# Refining a minibinder against a Myxococcia octanoyltransferase

The target is an octanoyltransferase from Myxococcia, possibly a single domain of the full protein.

Target sequence: MTTHPLAWDNLGVVPYEEAWTKQKSLRAQRIEGKIPDTMLLLQHPPTITLGRLRGEKSLRKPIETLETEGVHVVRSDRGGDATLHAPQQLVGYLIVHLRDRKLPQFVEAIAGAFCTYFSSFGLDAYYDHKYPGVWIGNNKIVAFGFHLHQNVTMHGFACNIDTDLSLFDLIIPCGLNDKGVTSLVKETQKDIAIEDVVTPIAVSIADALGQRPHRGLTPAEGS

The site is made mostly of loops. On the target, Arg52, Leu53 and Arg54 form a positive stretch with a hydrophobic middle, while Leu103, Pro104 and Val107 form a nonpolar helical patch. Other loops contribute Gly80, His129 to Pro132, and Cys174.

The binder was an 87-residue helical protein that met the site with its second and third helices and the loop between them.

Starting binder: MKEKFENFLQDLASILAEFMRYASNPKEYGITKEELLNNFEREFEFKFEKFMFENADEIDDELEKEFEKEFKGFLEKGLEELRKKMQ

Structure prediction before any mutation:
């Protein structure tokens, strides 16, 4: 039995389209077997990504106004709801061959890693099969959004560490009005630096996936 | 996989029937016409995304595009029926 590696690194704050281009390249290479399973940990500048089905109907302000206020709007070609990314939100993009795993079980394993991590702060977090995500009460702390192509994942999770939660007011929420968002800092009332949670979360995810973490990305191009 | 998607569309038809009841008298249920249409659209989209997520390993790019096209058609038809009911 071979424990598969999971290469990972923290990229800091990266523009959304740059990370999206990088993900497409990495997924193509992973499909070809040229790189190991890979996890990118990063943050985005304030960014709203639009779902293909609702588009601009998800926005409370015109795109031009949002851009002027420093919130970039990106049209996604994937299904799903609009979502928000911002500084102090840890984003994880997983380029992973599922092998004999199914996507729902893969996501549940990652959610379990988050639930275990949050329990170390005394938080009762849970994965909701009906409304996917990691929740504390009626408030989502981790959002999931994966895409699968030729058994290799793309995209991943967004975990609110000390995210400016008021930015979520810029989008019209999908689902019931009694659902909200929260963050690790809000729930614990502690000063938790996002830089301090990156490695523990990366290791916890790798462990939950039964994979061996390796800090550092495999060079794919001549860089 | 197409048969499973056909069954999924039948489940959506049942949800449409429920919303058609609300559309006959929205005030009795404490909702506006706009709220009813938004809630219907969100419920359909939520169900579709869940179906695609749960069956992702059996849905290639071609099926994904086909199912999205069929879903969008079904959603727009449902919205049209609700708007007519609330006239």
């Amino acid at each position: 039995m071979t424990t598969h590696p999971l290469a990972w690194d923290n990229l800091g704050v990266v523009p959304y389209e740059e990370a999206w281009t990088k993900q497409k390249s990495l997924r193509a290479q992973r499909i070809e077997g040229k790189i190991p399973d890979t996890m990118l940990l990063l943050q985005h500048p304030p960014t709203i990504t639009l779902g293909r089905l609702r588009g601009e109907k998800s926005l409370r302000k015109p795109i031009e106004t949002l851009e002027t206020e420093g919130v970039h709007v990106v049209r996604s070609d994937r299904g799903g709801d609009a979502t928000l990314h911002a500084p102090q939100q840890l984003v994880g993009y997983l380029i992973v061959h599922l092998r004999d795993r199914k996507l729902p079980q893969f996501v549940e394993a990652i959610a379990g890693a988050f639930c275990t991590y949050f329990s170390s702060f005394g938080l009762d977090a849970y994965y909701d099969h009906k409304y996917p995500g990691v929740w504390i009460g009626n408030n989502k702390i981790v959002a999931f959004g994966f895409h699968l192509h030729q058994n290799v994942t793309m995209h991943g999770f967004a975990c609110n560490i000390d995210t400016d939660l008021s930015l979520f007011d810029l989008i019209i929420p999908c689902g019931l009005n009694d659902k909200g968002v929260t963050s690790l800092v809000k729930e614990t009332q502690k000063d938790i630096a996002i830089e301090d949670v990156v490695t523990p979360i990366a290791v916890s995810i790798a462990d939950a996936l039964g994979q061996r973490p390796h800090r550092g990305l495999t060079p794919a191009e001549g860089s | 996989m197409k048969e499973k998607f056909e069954n999924f569309l039948q489940d959506l038809a049942s949800i449409l029937a429920e919303f058609m009841r609300y559309a006959s008298n929205p005030k009795e249920y404490g909702i506006t016409k706009e709220e009813l249409l938004n809630n219907f659209e969100r419920e359909f989209e939520f169900k579709f995304e869940k179906f695609m997520f749960e069956n992702a390993d059996e849905i290639d790019d071609e099926l994904e595009k086909e199912f999205e096209k069929e879903f969008k058609g079904f959603l727009e038809k449902g919205l049209e029926e609700l708007r007519k009911k609330m006239q």

None of these binders was made or tested, so all structures and binding effects are predictions. Each trial altered the best design so far, called the reference, and was compared with it.

## Trial 1: Phe53→Leu/Glu68→Asp/Lys72→Ser

Binder Phe53, in helix 2, rested on the target's Leu103, Pro104 and Val107. In helix 3, Glu68 formed a salt bridge with target Arg52, and Lys72 lay against target Leu53.

The modelled interaction became much weaker, and the starting design remained the reference. The variant could not be placed reliably on the target. Every replacement shortened a contacting side chain, so lost reach is a plausible cause, though their separate effects are unknown.

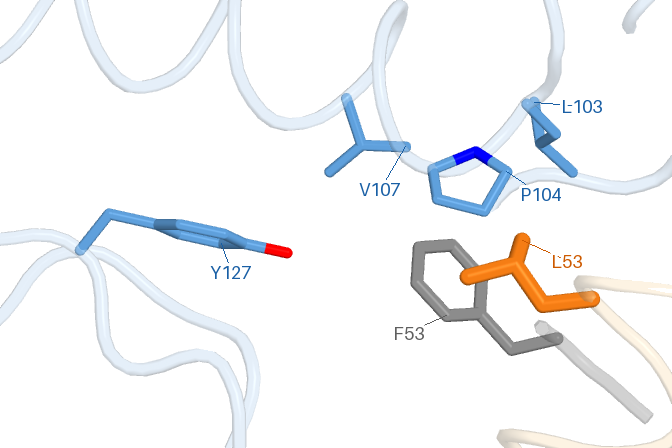
Phe53→Leu beside target Leu103, Pro104 and Val107, with the old side chain gray, the new one orange and the target's residues blue. In every panel, a dashed line is a polar contact in that particular model; the text follows the consensus of the predictions, so the two can differ.

## Trial 2: Asp57→Asn

Asp57, in the binder's loop between helices 2 and 3, touched target Lys102 and formed a salt bridge with it.

This replacement made the modelled interaction much stronger and gave a new reference. Asn57 still touched Lys102, but traded the salt bridge for hydrogen bonds to the backbone of target Arg101 and Leu103. An amide can both donate and accept hydrogen bonds, whereas a carboxylate only accepts them, which probably made asparagine the better partner for this backbone.

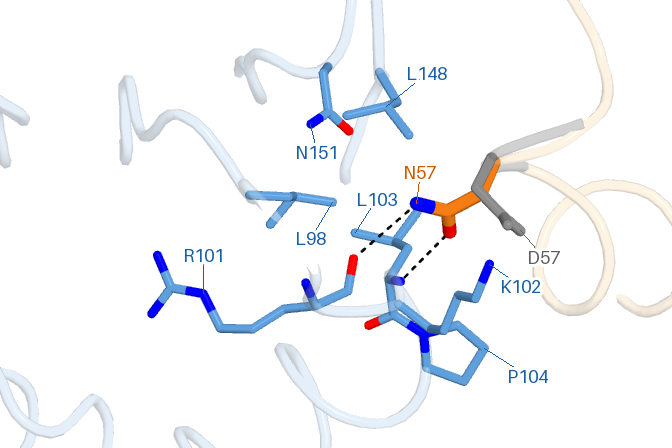
Asp57→Asn among target Arg101, Lys102, Leu103 and Leu148.

## Trial 3: Asn57→Leu

Leucine took the place of the binder asparagine that bonded to the backbone of target Arg101 and Leu103.

The result was a far weaker modelled interaction, with no dependable bound arrangement, so Asn57 stayed. Leucine is similar in size, but its side chain cannot form hydrogen bonds. It would probably have covered polar backbone groups without satisfying them.

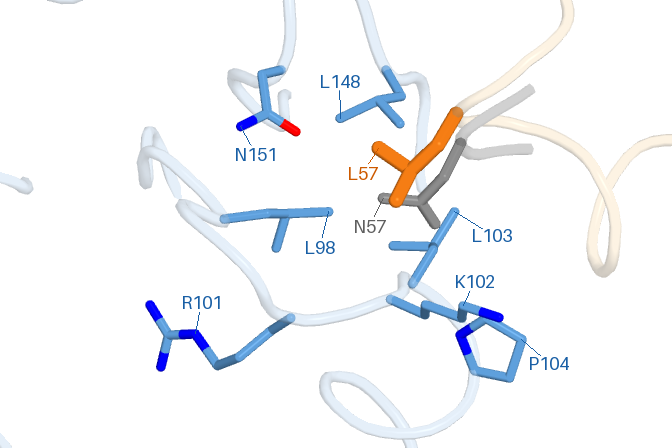
Asn57→Leu near target Arg101, Lys102 and Leu103.

## Trial 4: Asn39→Thr/Asn57→Leu

Binder Asn39, in helix 2, had no lasting contact with the target, while Asn57 held the target backbone around Lys102.

Again the modelled interaction weakened sharply, the binder's placement was uncertain, and the reference stood. Leu57 alone had done as much in trial 3, and Thr39 evidently did not compensate.

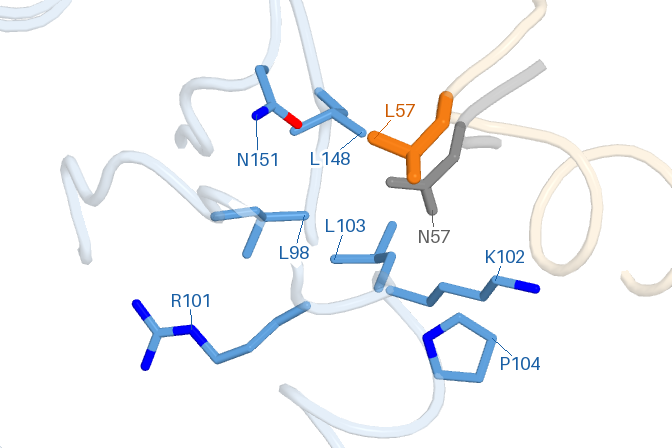
Asn57→Leu with target Arg101 to Pro104, Leu148 and Asn151.

## Trial 5: Phe46→Trp/Lys50→Trp/Phe53→Ile

Along binder helix 2, Phe46 touched target Tyr131, Lys50 hydrogen-bonded to the backbone of target His129, and Phe53 covered the nonpolar patch.

The variant was discarded because its modelled interaction was much weaker. No reliable complex emerged. The tryptophans may have crowded the target loop, and isoleucine may have covered the patch poorly, but these possibilities cannot be separated.

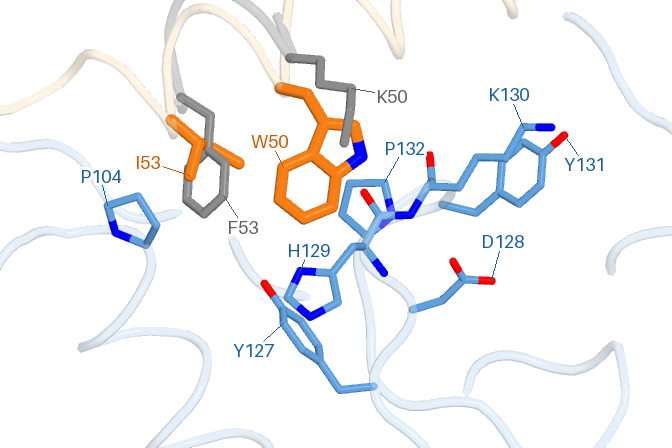
Lys50→Trp and Phe53→Ile near target Pro104 and Tyr127 to Pro132.

## Trial 6: Glu43→Lys/Glu49→Leu/Phe53→Leu

Also in helix 2, binder Glu43 made no steady contact. Glu49 paired with target Arg52, lay against Gly79 and Gly80, and hydrogen-bonded to the Gly80 backbone. Phe53 sat on the nonpolar patch.

Together, the replacements greatly weakened the modelled interaction and were dropped. Lys43 stayed clear of the target, Leu49 touched only target Gly80, and binder Leu53 reached only Leu103. Although Phe46 gained contact with target Cys174, this apparently could not offset the lost polar bonds and the reduced cover of the patch.

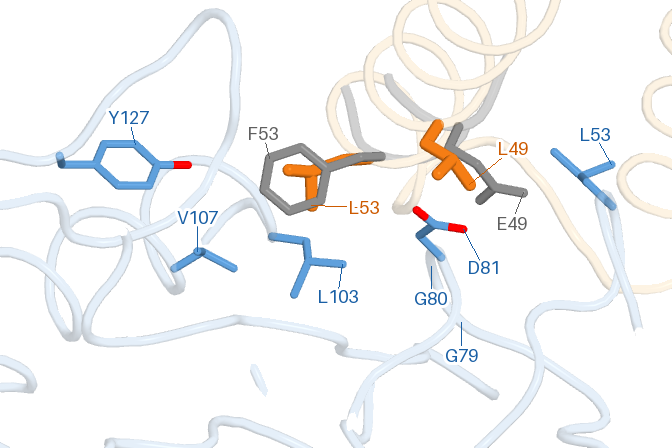
Phe53→Leu and Glu49→Leu with target Gly79, Gly80, Leu103 and Val107.

## Trial 7: Glu45→Asp/Glu64→Lys/Phe71→Tyr

Binder Glu45, in helix 2, lay against target Leu53 and Arg54, close to the like-charged Asp81. In helix 3, Glu64 formed a salt bridge with target Arg52 and a hydrogen bond with His147, and Phe71 touched target Leu53.

The modelled interaction fell far below that of the reference, which was kept. The variant had no trustworthy placement. Putting a positive lysine beside Arg52 is a likely cause, although the shorter Asp45 or the hydroxyl of Tyr71 could have contributed.

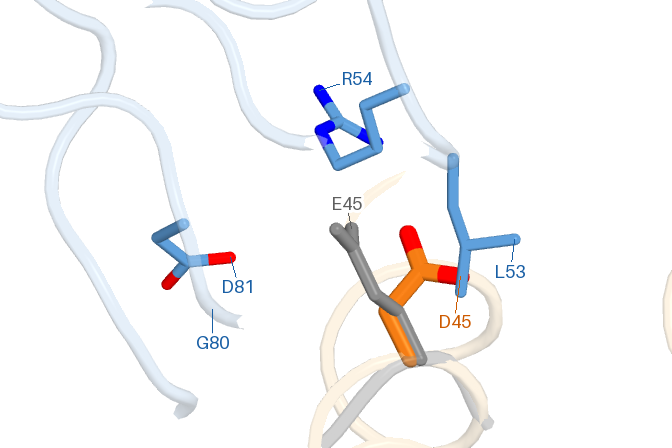
Glu45→Asp laid onto the earlier design's pose, near target Leu53, Arg54 and Asp81.

## Trial 8: Glu49→Met/Lys77→Arg

Binder Glu49 made its polar bonds to target Arg52 and Gly80, while Lys77, in helix 3, had no steady partner on the target.

The modelled interaction was essentially unchanged, and neither replacement was kept at this stage. Met49 touched target Gly80, Asp81 and Cys174, Phe46 gained contact with target Gly175, and Arg77 stayed out of the interface. The long, flexible methionine seemed to recover in packing what it gave up in polar bonds.

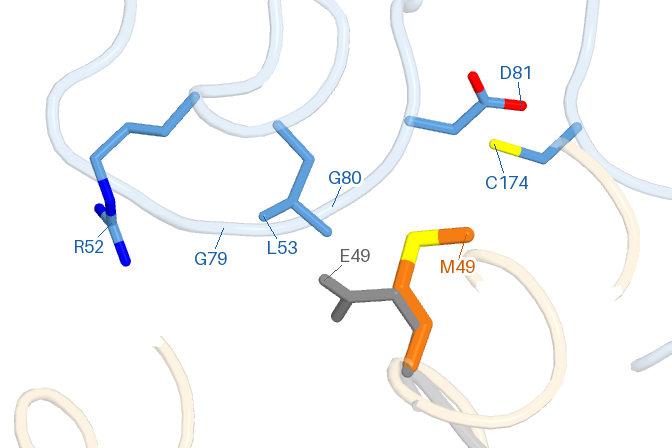
Glu49→Met among target Arg52, Gly80, Asp81 and Cys174.

## Trial 9: Glu45→Arg/Glu64→Tyr

Both binder glutamates faced target arginines: Glu45 lay against Arg54, and Glu64 paired with Arg52.

Without them, the modelled interaction was far weaker and the binding geometry uncertain, so the reference held. Arg45 might have been attracted to target Asp81, but would also have faced Arg54, and tyrosine cannot form a salt bridge. The positive stretch probably needed its acidic partners.

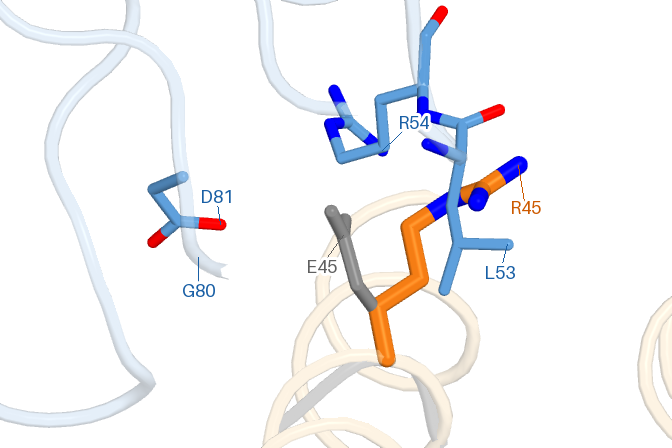
Glu45→Arg laid onto the earlier design's pose, beside target Leu53, Arg54 and Asp81.

## Trial 10: Glu49→Met/Lys50→Leu/Glu54→Arg

In binder helix 2, Glu49 bonded to target Arg52 and Gly80, Lys50 bonded to the backbone of target His129, and Glu54 only grazed target Pro104.

The modelled interaction grew stronger, and all three replacements entered the reference. Met49 packed as in trial 8, Leu50 settled against target Pro132, and binder Arg54 took over the bond to the His129 backbone. Binder Phe53 also reached Pro132, and Phe46 reached target Cys174 and Gly175.

Since Met49 had looked neutral earlier, the gain probably involved positions 50 and 54, where a hydrogen bond was preserved while nonpolar contact was added.

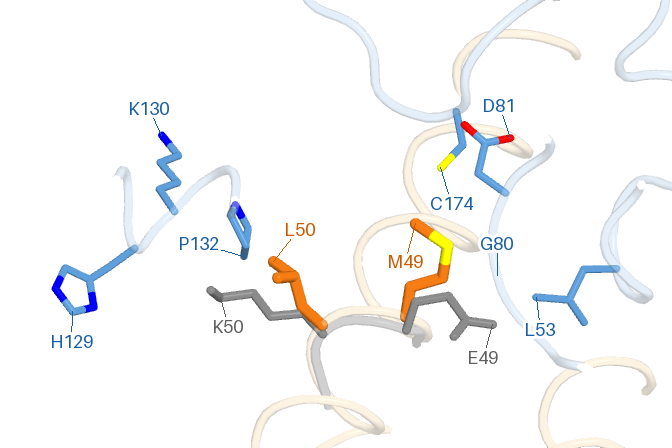
Glu49→Met and Lys50→Leu with target Gly80, His129, Pro132 and Cys174.

## Trial 11: Leu50→Gly/Arg54→Asp/Ala56→Leu

Binder Leu50 rested on target Pro132, binder Arg54 bonded to the His129 backbone, and Ala56, in the binder's loop, touched target Leu103.

A much weaker modelled interaction left the reference in place. Gly50 lost its contact, Asp54 merely brushed target Pro104, and Leu56 found no partner beyond Leu103. A new salt bridge between binder Glu58 and target Lys102 was not enough to compensate. The lost packing and hydrogen bond probably mattered, and glycine may also have loosened the helix.

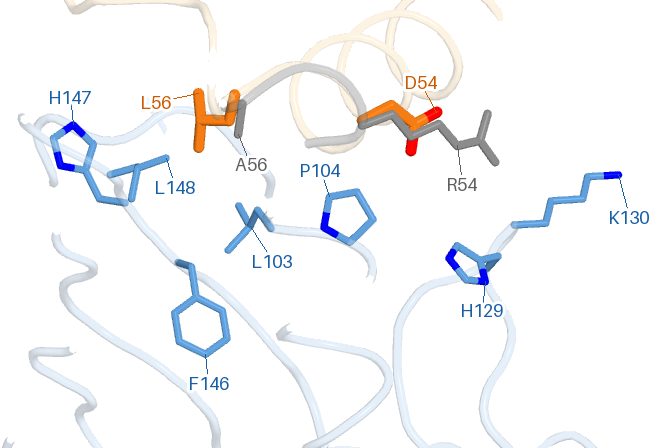
Ala56→Leu and Arg54→Asp near target Leu103, Pro104 and His129.

## Trial 12: Phe46→His/Gly73→Glu

Binder Phe46 touched target Tyr131, Cys174 and Gly175. Gly73, in helix 3, made no steady contact.

This pair strengthened the modelled interaction and was carried forward. His46 gave up Cys174 and Gly175, but stayed against Tyr131 and hydrogen-bonded to the backbone of target Lys130, a residue that Leu50 now touched too. A polar ring plausibly suited this loop by offering both packing and a hydrogen bond. Glu73 did not engage the target but may have steadied its helix, so the credit cannot be assigned to either alone.

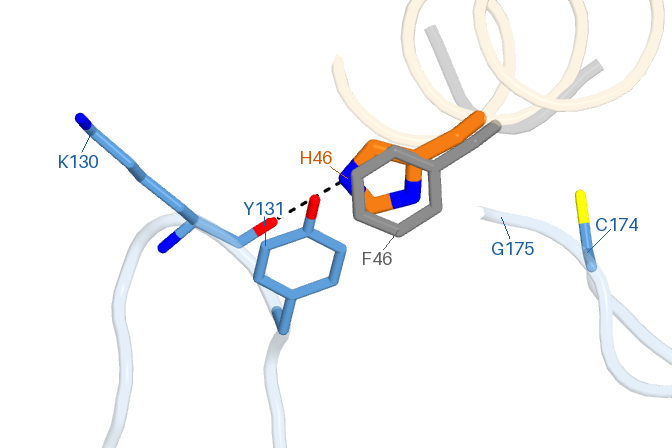
Phe46→His beside target Lys130, Tyr131, Cys174 and Gly175.

## Trial 13: Lys27→Glu

Lys27 lay in a binder loop away from the target.

Reversing its charge left the modelled interaction about the same, and the reference was retained. Glu27 made no contact either, which probably explains the indifference.

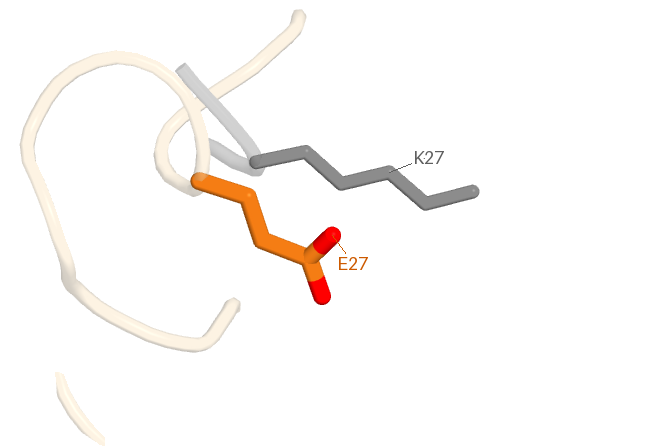
Lys27→Glu, with no target residue close enough to be drawn.

## Trial 14: Asn39→Gln/Lys47→Arg

In binder helix 2, Asn39 now just brushed target Leu176, and Lys47 had no steady contact.

The modelled interaction hardly moved, and the replacements were not adopted. Neither new side chain engaged the target, so these conservative changes apparently had little to gain or lose.

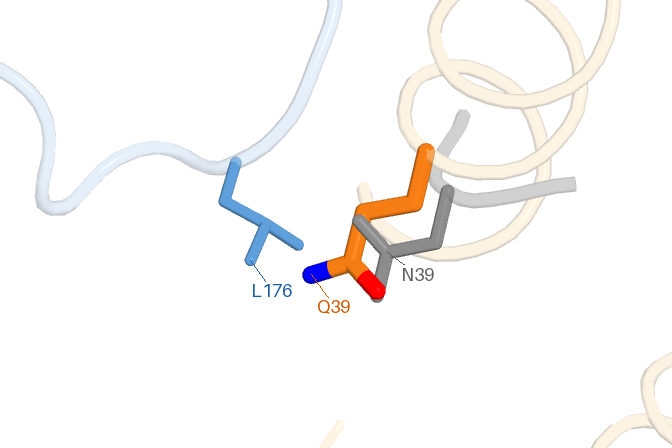
Asn39→Gln near target Leu176.

## Trial 15: Phe48→Tyr/Ala56→Arg/Glu64→Gln

Binder Phe48, in helix 2, made marginal contact with target Leu53. Ala56 touched target Leu103, and Glu64 paired with target Arg52.

The modelled interaction became far weaker, with no reliable placement, and the reference stayed. Arg56 would have brought bulk and positive charge near target Leu103 and Lys102, while Gln64 removed a salt bridge. Either could explain the loss, and a role for Tyr48 cannot be excluded.

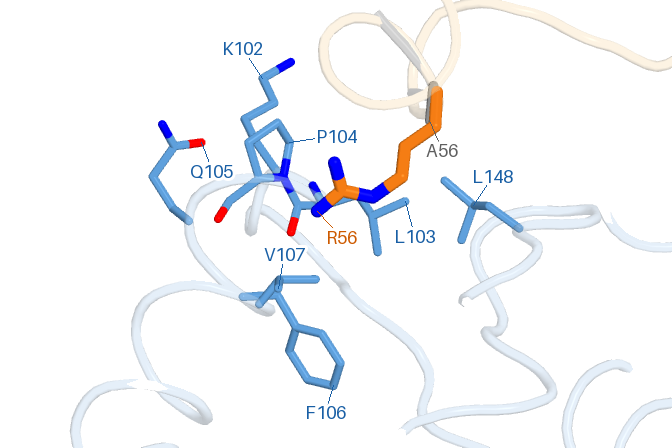
Ala56→Arg laid onto the earlier design's pose, near target Lys102, Leu103 and Leu148.

## The resulting design

The best design came from trial 12 and carried Phe46→His/Glu49→Met/Lys50→Leu/Glu54→Arg/Asp57→Asn/Gly73→Glu. Its modelled interaction was much stronger than at the start, and its interface was predicted with confidence.

Final binder: MKEKFENFLQDLASILAEFMRYASNPKEYGITKEELLNNFEREFEHKFMLFMFRNANEIDDELEKEFEKEFKEFLEKGLEELRKKMQ

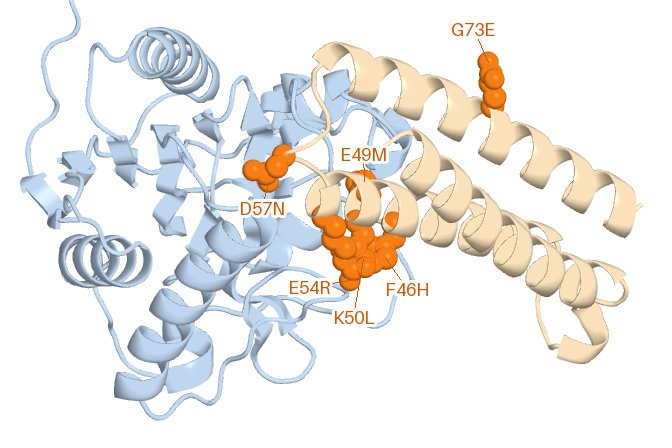
The final complex, with the target pale blue, the binder pale orange and the side chains that differ from the start as orange spheres.

## What this target wants from a binder

The predictions favored hydrogen bonds to the target's loop backbone. The clearest case was binder Asn57, which bonded to target Arg101 and Leu103 and far outperformed aspartate and leucine. Binder His46 and Arg54, each introduced alongside other replacements, made similar bonds to target Lys130 and His129.

Nonpolar contact came from binder Phe53 on the target's Leu103 patch, Leu50 on target Pro132, and a small Ala56 beside target Leu103. Position 49 accepted methionine or glutamate. Binder glutamates 41, 45, 64 and 68 matched the target's Lys57, Arg54 and Arg52, while Phe71 and Lys72 covered target Leu53.

The predictions disfavored leucine at binder position 57. They also went against variants that shrank Phe53, enlarged Ala56, stripped the contacts at 50 and 54, or replaced Glu45, Glu64 or Glu68, though these changes were only tried in combinations.